# A minibinder against a DUF6382 domain, side chain by side chain

The target was a DUF6382 domain-containing protein from Eubacteriales, possibly just one domain of it: MTANIEIIYENHKLENYIMDMLTLKTCKLFLPAAFIKTEENVIASYQTEGCCKLSSLKEIDTEDILSIVLSLLLGIDDAQRHYIFPNEYEINRDRILVQKGLHQAKLVFIPEKQDISMADKIAFLLEELKETAHEEGKEYLDDAIAFIRKDTFGSKAVIHHLEKLRKEVYLCGVK

The starting design was a 64-residue minibinder: GRYVQKVKVKDVELRDIEPFTPNSVVAKAPLTVGGKLAEYEALFQANDDGTYTVYIREEDIERQ

Structure prediction before any mutation:
Amino acid sequence: MTANIEIIYENHKLENYIMDMLTLKTCKLFLPAAFIKTEENVIASYQTEGCCKLSSLKEIDTEDILSIVLSLLLGIDDAQRHYIFPNEYEINRDRILVQKGLHQAKLVFIPEKQDISMADKIAFLLEELKETAHEEGKEYLDDAIAFIRKDTFGSKAVIHHLEKLRKEVYLCGVK
Amino acid sequence: GRYVQKVKVKDVELRDIEPFTPNSVVAKAPLTVGGKLAEYEALFQANDDGTYTVYIREEDIERQ
């Protein structure tokens, strides 16, 4: 059970079309949100029902870590088709919620203030999750991190590689 | 990636309009991007001042 997440933004901090899409649940990646506009601020209430914070989980199986990151990558691709791009929002462990079963990840939309590439954000996320992983799974996560940091890949190639790693983890019985 | 620009509503003719959100559409329009005037598919977010904020995906720029 996770309480809704409330954040107060200065006016004009969030694009109108993004607020509309969060309200209408158009984009699968993001938690839905309700917005209250005051004269000074916009109050966002992100709906967390059915989810728990990723940061609250300990000792996550490597297959589940890869599934969470894959869910995010697919959601990021979908968000781009809705004109929401990965440089516009935070991607890190603290902004991720998961549904029961660890197969579906949702992101709290928080405007990004730093100039960080998507590849670096995902690599850092994998570094964070590696700290909670079983020792035998860490080499697979290192492989994923190294693959993402190469400069010749698109998101499709990263997704295919992570799917391959997940299959290997499953077939080899790695925790 | 995206390219962002602001245009006056009166300066642009939208074609192939698809509703996107209550105050925005996806459409095709002649726009100048990087000094090249061409037809681009873009998201047009209406503003209260008679302008659009226009969002163009990088892949749509490269197609031109």
């Amino acid at each position: 059970m996770t309480a809704n997440i409330e954040i107060i933004y200065e006016n004009h901090k969030l694009e109108n079309y993004i607020m509309d899409m969060l309200t209408l649940k158009t984009c699968k990646l993001f938690l839905p949100a309700a917005f209250i506009k005051t004269e000074e601020n916009v109050i966002a209430s992100y709906q967390t029902e059915g989810c728990c914070k990723l940061s609250s989980l300990k000792e996550i199986d490597t297959e589940d870590i890869l599934s969470i990151v894959l869910s995010l990558l697919l959601g990021i691709d979908d968000a781009q088709r809705h004109y929401i791009f990965p440089n516009e929002y935070e991607i890190n462990r603290d902004r991720i919620l998961v549904q029961k079963g660890l197969h579906q990840a949702k992101l709290v939309f928080i405007p990004e203030k730093q100039d960080i590439s998507m590849a670096d954000k995902i690599a850092f996320l994998l570094e964070e999750l590696k700290e909670t992983a079983h020792e035998e799974g860490k080499e697979y996560l290192d492989d994923a991190i190294a693959f993402i940091r190469k400069d010749t890949f698109g998101s499709k190639a990263v997704i295919h590689h992570l799917e391959k790693l997940r299959k290997e983890v499953y077939l080899c019985g790695v925790k | 990636g995206r390219y962002v620009q602001k245009v006056k509503v009166k300066d642009v003719e939208l074609r192939d309009i698809e509703p996107f959100t209550p105050n925005s559409v996806v459409a095709k329009a002649p726009l100048t991007v990087g000094g090249k005037l061409a037809e681009y598919e873009a998201l047009f977010q209406a503003n209260d001042d008679g302008t659009y904020t226009v969002y163009i995906r990088e892949e749509d720029i490269e197609r031109q």

The site of interest joins two stretches of the target, Glu15 to Leu24 and Gln80 to Glu88, each part helix and part loop. Nothing here rests on binding measurements: every structure and every effect was predicted.

Each mutant was built from the best design so far, the current lead, and compared with it. The starting design held that role first, although it could not be placed on the target with confidence.

## The binder's loops and strands

The first mutant combined two loop changes, R2K and N23M, and came out behind in the prediction. One kept a positive charge, while the other replaced a polar amide with a hydrophobic chain. Neither mutant nor parent had a dependable binding mode, so contacts offered no explanation.

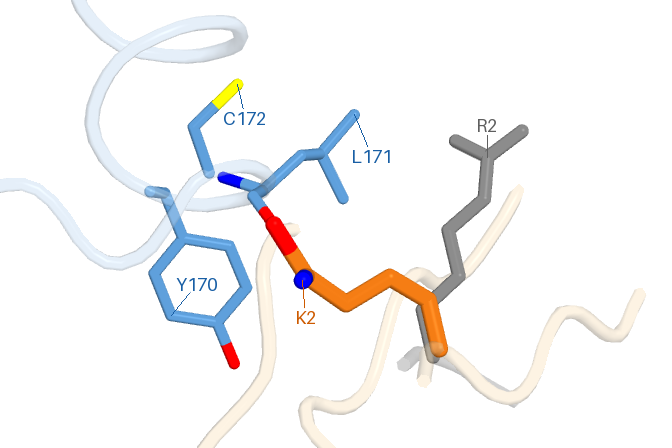
R2K near target Tyr170, Leu171 and Cys172, with the old binder laid onto the new pose and, as in all close-ups, the old side chain gray, the new one orange and target residues blue. Throughout, dashed lines are the polar contacts of just the one model drawn; a bond that most other predictions lack is treated as absent in the text.

With A42L, in the binder's fourth strand, predicted affinity fell. Leucine needs much more room than alanine, but with the complex still unresolved, there was no telling whether that mattered.

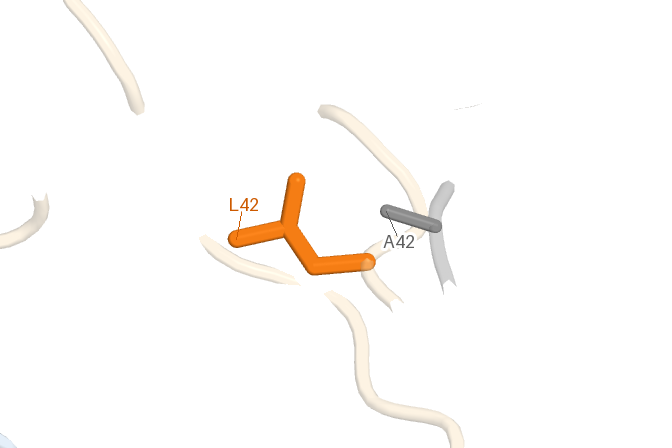
A42L, with the old binder laid onto the new pose and no target residue close enough to draw.

The loop change R57K was predicted to destabilize the complex. It preserved the charge but gave up arginine's flat guanidinium group, which can donate several hydrogen bonds. The binder's position again remained uncertain.

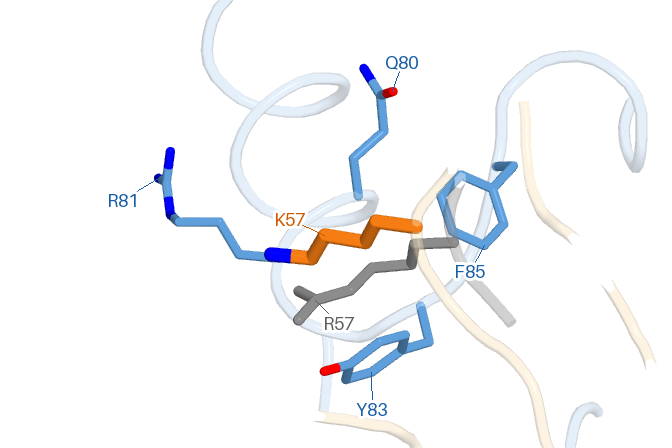
R57K beside target Gln80, Arg81, Tyr83 and Phe85.

F20I, P22W and R57I were tried together, and predicted affinity decreased. The mutant lost an aromatic ring in the second strand, a rigid proline in one loop and a charge in another. No reliable placement emerged to show which mattered, and the starting design stayed in front.

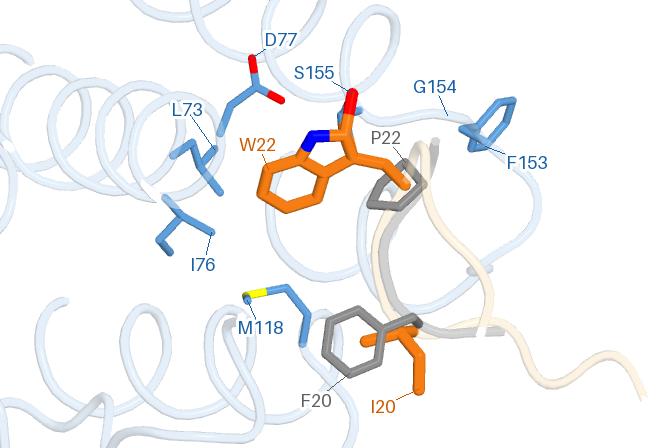
P22W and F20I with target Leu73, Ile76, Asp77, Met118, Phe153, Gly154 and Ser155, the old binder laid onto the new pose.

## The amino terminus and second strand

When R2K was made alone, predicted affinity rose, and the mutant became the current lead. The binder now had a well-defined position. Its Lys2 formed salt bridges with the target's Glu15 and Glu88, hydrogen-bonded to Tyr17 and the backbone of Tyr83, and lay against Phe85. A flexible chain with a positive tip plausibly suited two acids beside aromatic rings, though that did not explain why arginine had fared worse. The result also pointed to N23M as the liability in the first mutant.

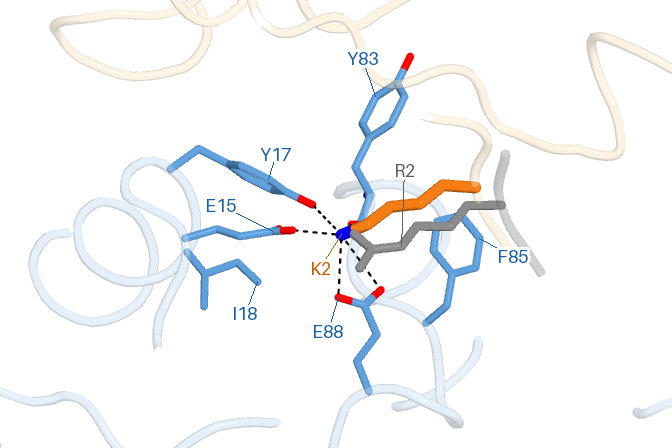
R2K among target Glu15, Tyr17, Ile18, Tyr83, Phe85 and Glu88.

F20Q, in the second strand, came out ahead in the prediction and was carried forward. The binder's Phe20 had packed against target Met21, His82 and Tyr83, whereas glutamine only grazed the first two. Elsewhere, binder Thr21 gained contact with target Met21 and Leu24, and binder Gln45 with target Asn16. The benefit may therefore have come from a small shift in how the binder sat, more than from the glutamine itself.

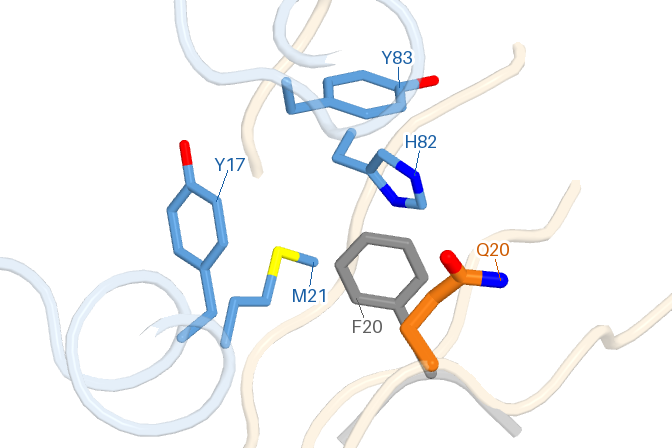
F20Q next to target Tyr17, Met21, His82 and Tyr83.

Pairing G1N with K2R made predicted affinity fall sharply, and the binding mode became uncertain again. The binder's Gly1 had only brushed target Phe85 and Asn87, while its Lys2 had engaged both glutamates and Tyr17. Undoing the earlier R2K gain was a likely contributor, but the asparagine's share could not be separated.

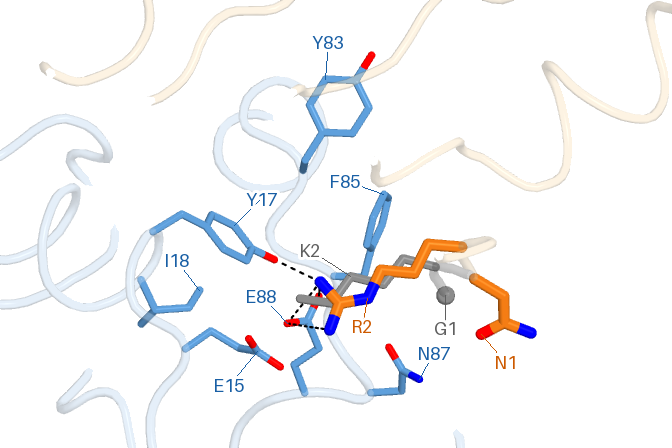
K2R and G1N with target Glu15, Tyr17, Ile18, Tyr83, Phe85, Asn87 and Glu88.

## The fifth strand and the loop beyond it

I56F was predicted to destabilize the complex severely, leaving no trustworthy placement. The binder's Ile56, in the loop after the fifth strand, had made only glancing contact with target Tyr83, too little to explain such a loss. The larger ring may have disturbed the binder's own packing or the position of its neighbors.

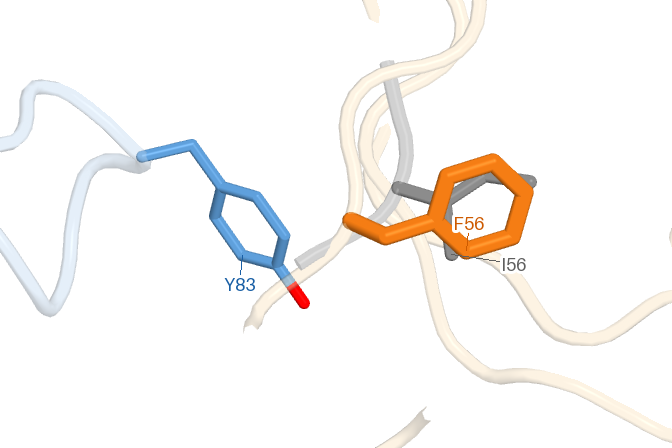
I56F near target Tyr83.

One residue earlier, within the strand, Y55I decreased predicted affinity. The binder's Tyr55 had rested against target Glu15 and Tyr17, and isoleucine packed against Tyr83 and Phe85 instead. Binder Thr21 picked up contact with Tyr17, but Lys2 lost its salt bridge to Glu15, its hydrogen bond to Tyr17 and its packing on Glu88. The new hydrophobic contacts apparently did not make up for the thinner polar network.

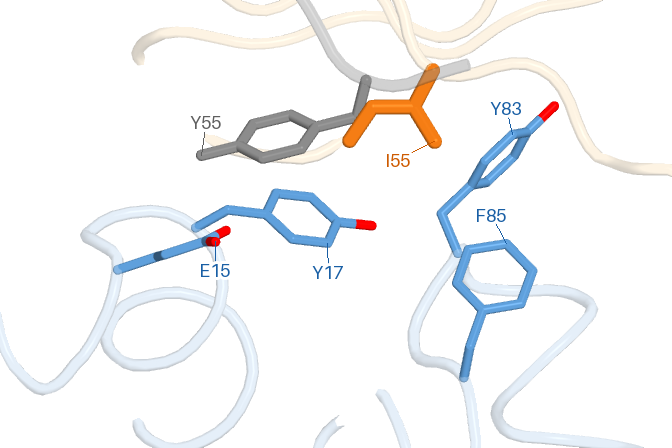
Y55I with target Glu15, Tyr17, Tyr83 and Phe85.

The Y55L mutant finished far behind in the prediction and could not be docked convincingly. Like isoleucine, leucine lacks tyrosine's reach and polar tip, which may matter beside target Glu15. Isoleucine generally suits a strand better, one possible reason that it had cost less.

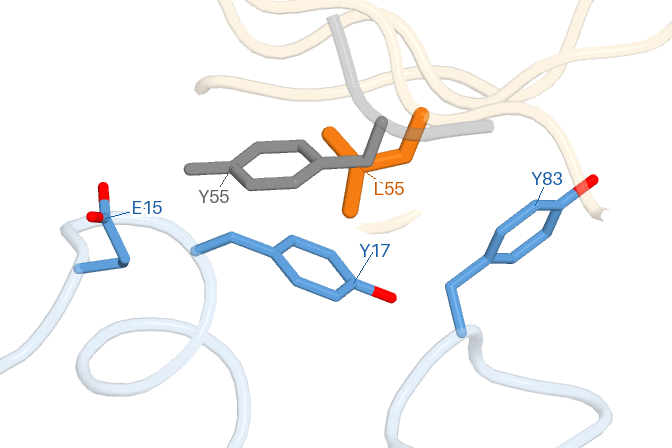
Y55L facing target Glu15, Tyr17 and Tyr83.

Next came G1H with Y55M, for which predicted affinity decreased steeply. With no clear binding mode left, the old contacts of the binder's Tyr55 with target Glu15 and Tyr17 had no identifiable replacement. This fitted the pattern of purely nonpolar side chains doing poorly at position 55, although the histidine could also have been responsible.

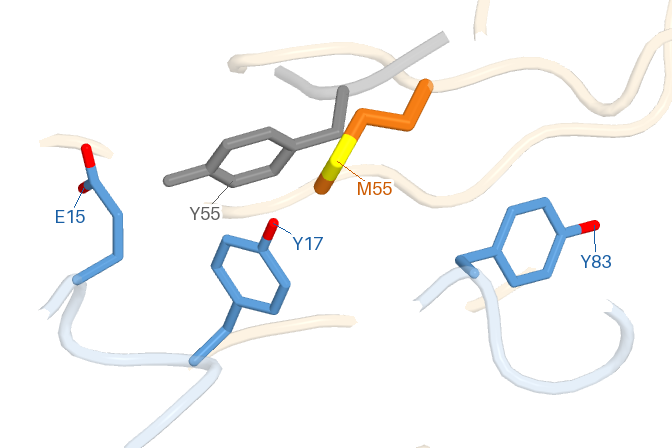
Y55M beside target Glu15, Tyr17 and Tyr83.

Together, Q20P, S24R and R57Y were predicted to destabilize the complex greatly, and the model lost its defined pose. The binder's Gln20 and Ser24 had touched the target only lightly. Its Arg57 had done more, hydrogen-bonding to the backbone of target Arg81 and to Tyr83 while packing against Tyr83 and Phe85. Losing those bonds could have hurt, but so could a proline in the second strand or a bulky arginine in the third. The current lead still carried only R2K and F20Q.

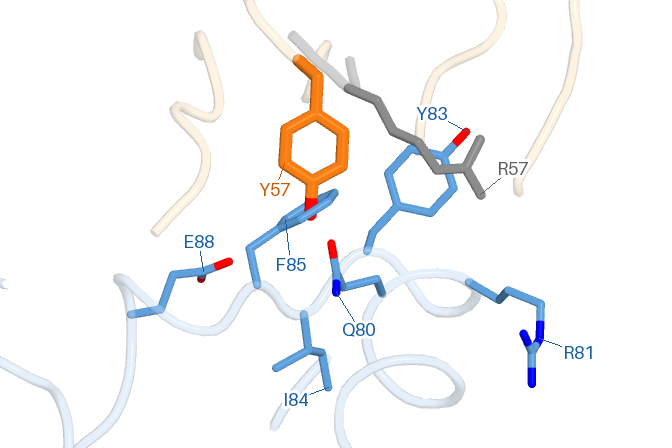
R57Y with target Gln80, Arg81, Tyr83, Ile84, Phe85 and Glu88, the mutant laid onto the earlier design's pose.

## The sheet and its flanking loops

With G1M and Q45Y, predicted affinity increased, making this mutant the current lead. The binder's Met1 packed against target Asn87, which glycine had hardly reached. In the fourth strand, Tyr45 kept glutamine's packing on target Asn16 and Tyr17 but gave up a hydrogen bond to the Tyr17 backbone. Binder Arg57 also gained a hydrogen bond to the backbone of target Gln80. Extra contact area may have helped, though neither change was tested alone.

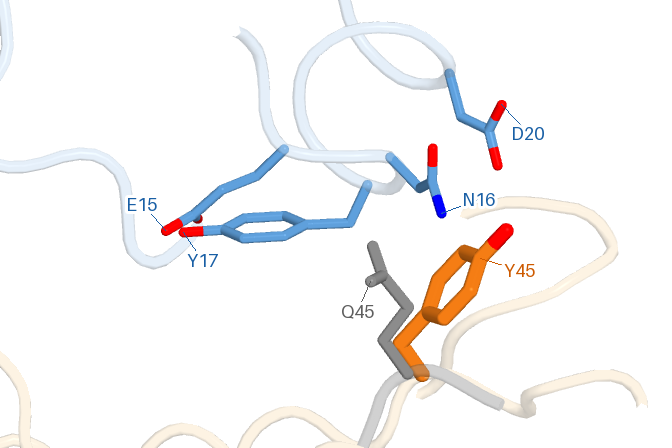
Q45Y alongside target Glu15, Asn16, Tyr17 and Asp20.

The charge reversal R57E sent predicted affinity falling a long way, and the binder's placement became unreliable. Its Arg57 had hydrogen-bonded to the target's Gln80 backbone and to Tyr83, while lying against Tyr83 and Phe85. Glutamate is shorter and cannot donate a hydrogen bond to a backbone carbonyl. Given that even lysine had fallen short in the starting design, this spot probably called for arginine's shape and donors as well as its charge.

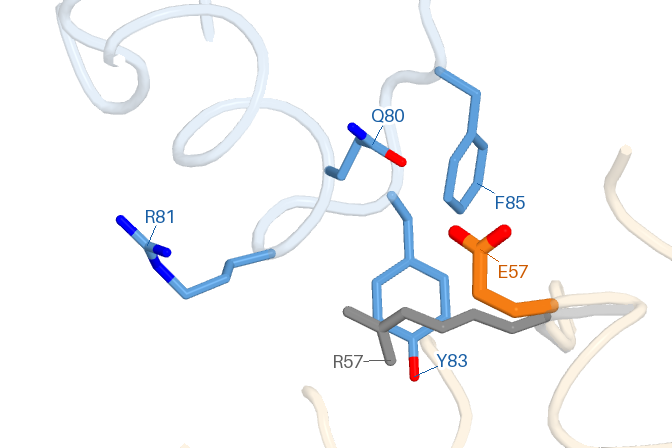
R57E near target Gln80, Arg81, Tyr83 and Phe85, with the mutant laid onto the earlier design's pose.

A mutant carrying M1K, K2R and Q20S came out behind in the prediction. The binder's Lys1 only skimmed target Asn87 and Phe85, and its Ser20 lacked the hydrogen bond that Gln20 had been making to target His82. Arg2 kept both salt bridges, showing that arginine could reach the glutamates, but hydrogen-bonded to the Tyr83 backbone in place of Tyr17. Although binder Thr21 gained contact with Tyr17, Val26 came away from Tyr83 and Arg57 lost both its hydrogen bonds. The decline seemed to reflect a loosening across the interface.

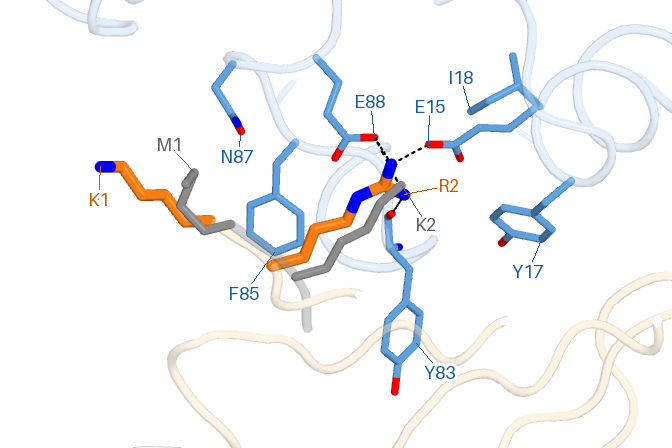
K2R and M1K with target Glu15, Tyr17, Ile18, Tyr83, Phe85, Asn87 and Glu88.

K2L, T21K and R57V together brought a large decrease in predicted affinity, with no credible binding mode remaining. Hydrophobic side chains at binder positions 2 and 57 could supply neither the salt bridges to the glutamates nor the hydrogen bonds to Gln80 and Tyr83. Lysine also replaced the compact Thr21, which had nestled against target Asp20, Met21 and Leu24. Any of the three might have been costly.

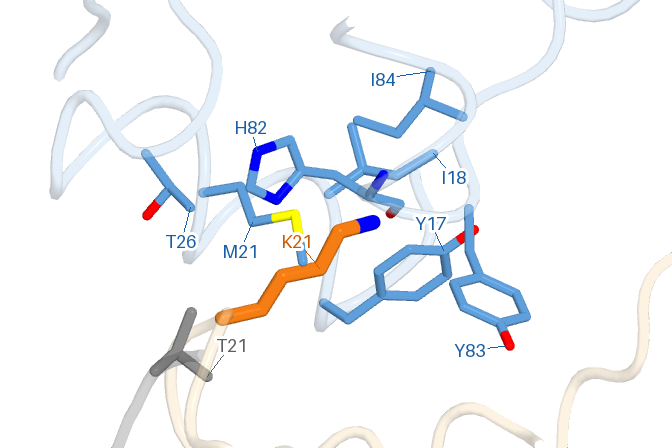
T21K with target Tyr17, Ile18, Met21, Thr26, His82, Tyr83 and Ile84, the mutant laid onto the earlier design's pose.

The combination of Q20F, Y45Q and Y55R was predicted to stabilize the complex substantially, and it took the lead. Where the binder's Tyr55 had simply packed against target Glu15 and Tyr17, Arg55 formed salt bridges with Glu15 and Glu88, hydrogen-bonded to the Tyr83 backbone, and lay against Tyr17, Tyr83 and Phe85. Arginine's charged, planar tip seemed well matched to this mix of acids and rings.

The other two changes restored original binder residues. Phe20 packed against target His82 and Tyr83 in place of glutamine's hydrogen bond to His82. Gln45 gave up tyrosine's contact with target Asn16 but hydrogen-bonded to Asp20 and the Tyr17 backbone. Meanwhile, binder Lys2 let go of Glu15, Tyr17 and Phe85, as Met1 gained contact with Glu88, and Tyr3 and Val4 with Phe85. Arg55 appeared to have inherited the lysine's role, but the gain could be credited only to the three changes together.

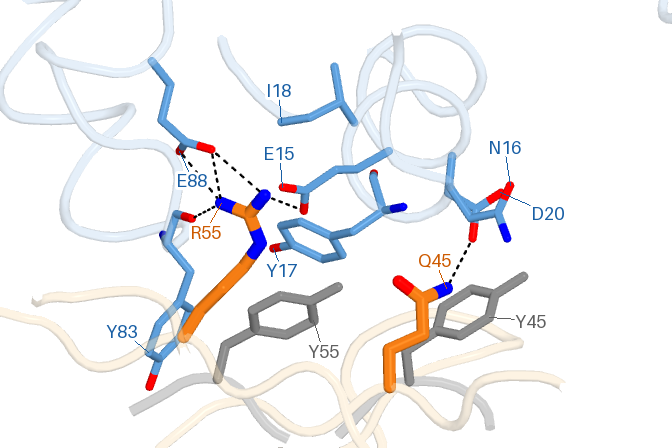
Y55R and Y45Q with target Glu15, Asn16, Tyr17, Ile18, Asp20, Tyr83 and Glu88.

## The assembled interface

That mutant was the best design overall, with a confidently modelled interface and a predicted affinity far above the starting design's. It differed from the start only by G1M, R2K and Y55R.

Its sequence was: MKYVQKVKVKDVELRDIEPFTPNSVVAKAPLTVGGKLAEYEALFQANDDGTYTVRIREEDIERQ

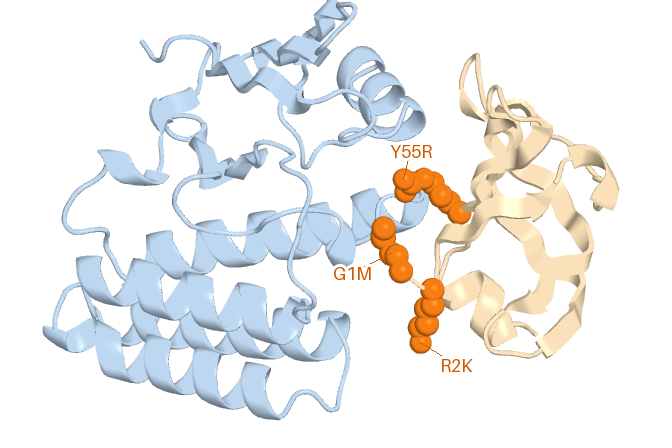
The whole final complex, with the target pale blue, the binder pale orange and side chains that differ from the start as orange spheres.

## What this target wants from a binder

The predictions favored a long, positively charged side chain reaching the target's Glu15 and Glu88. Binder Lys2 supplied it first, and Arg55 did so in the best design while also contacting the surrounding rings. They also favored arginine at binder position 57, bonding to the target backbone at Gln80 or Arg81 and resting against Tyr83 and Phe85.

Around these charges, the models favored hydrophobic cover for the target's aromatic residues: binder Tyr3 and Val4 on Phe85, Phe20 and Val26 on Tyr83, and Leu43 on Tyr17 and Tyr83. At the margins, binder Met1 met target Asn87 and Glu88, Thr21 met Leu24, and the amides of Asn23 and Gln45 hydrogen-bonded to Asp20. Positions 20 and 45 appeared to depend on context, since glutamine and tyrosine, respectively, also featured in leads.

The predictions argued against purely aliphatic side chains at binder position 55, phenylalanine at 56, methionine at 23, and replacing Arg57, particularly with an acid.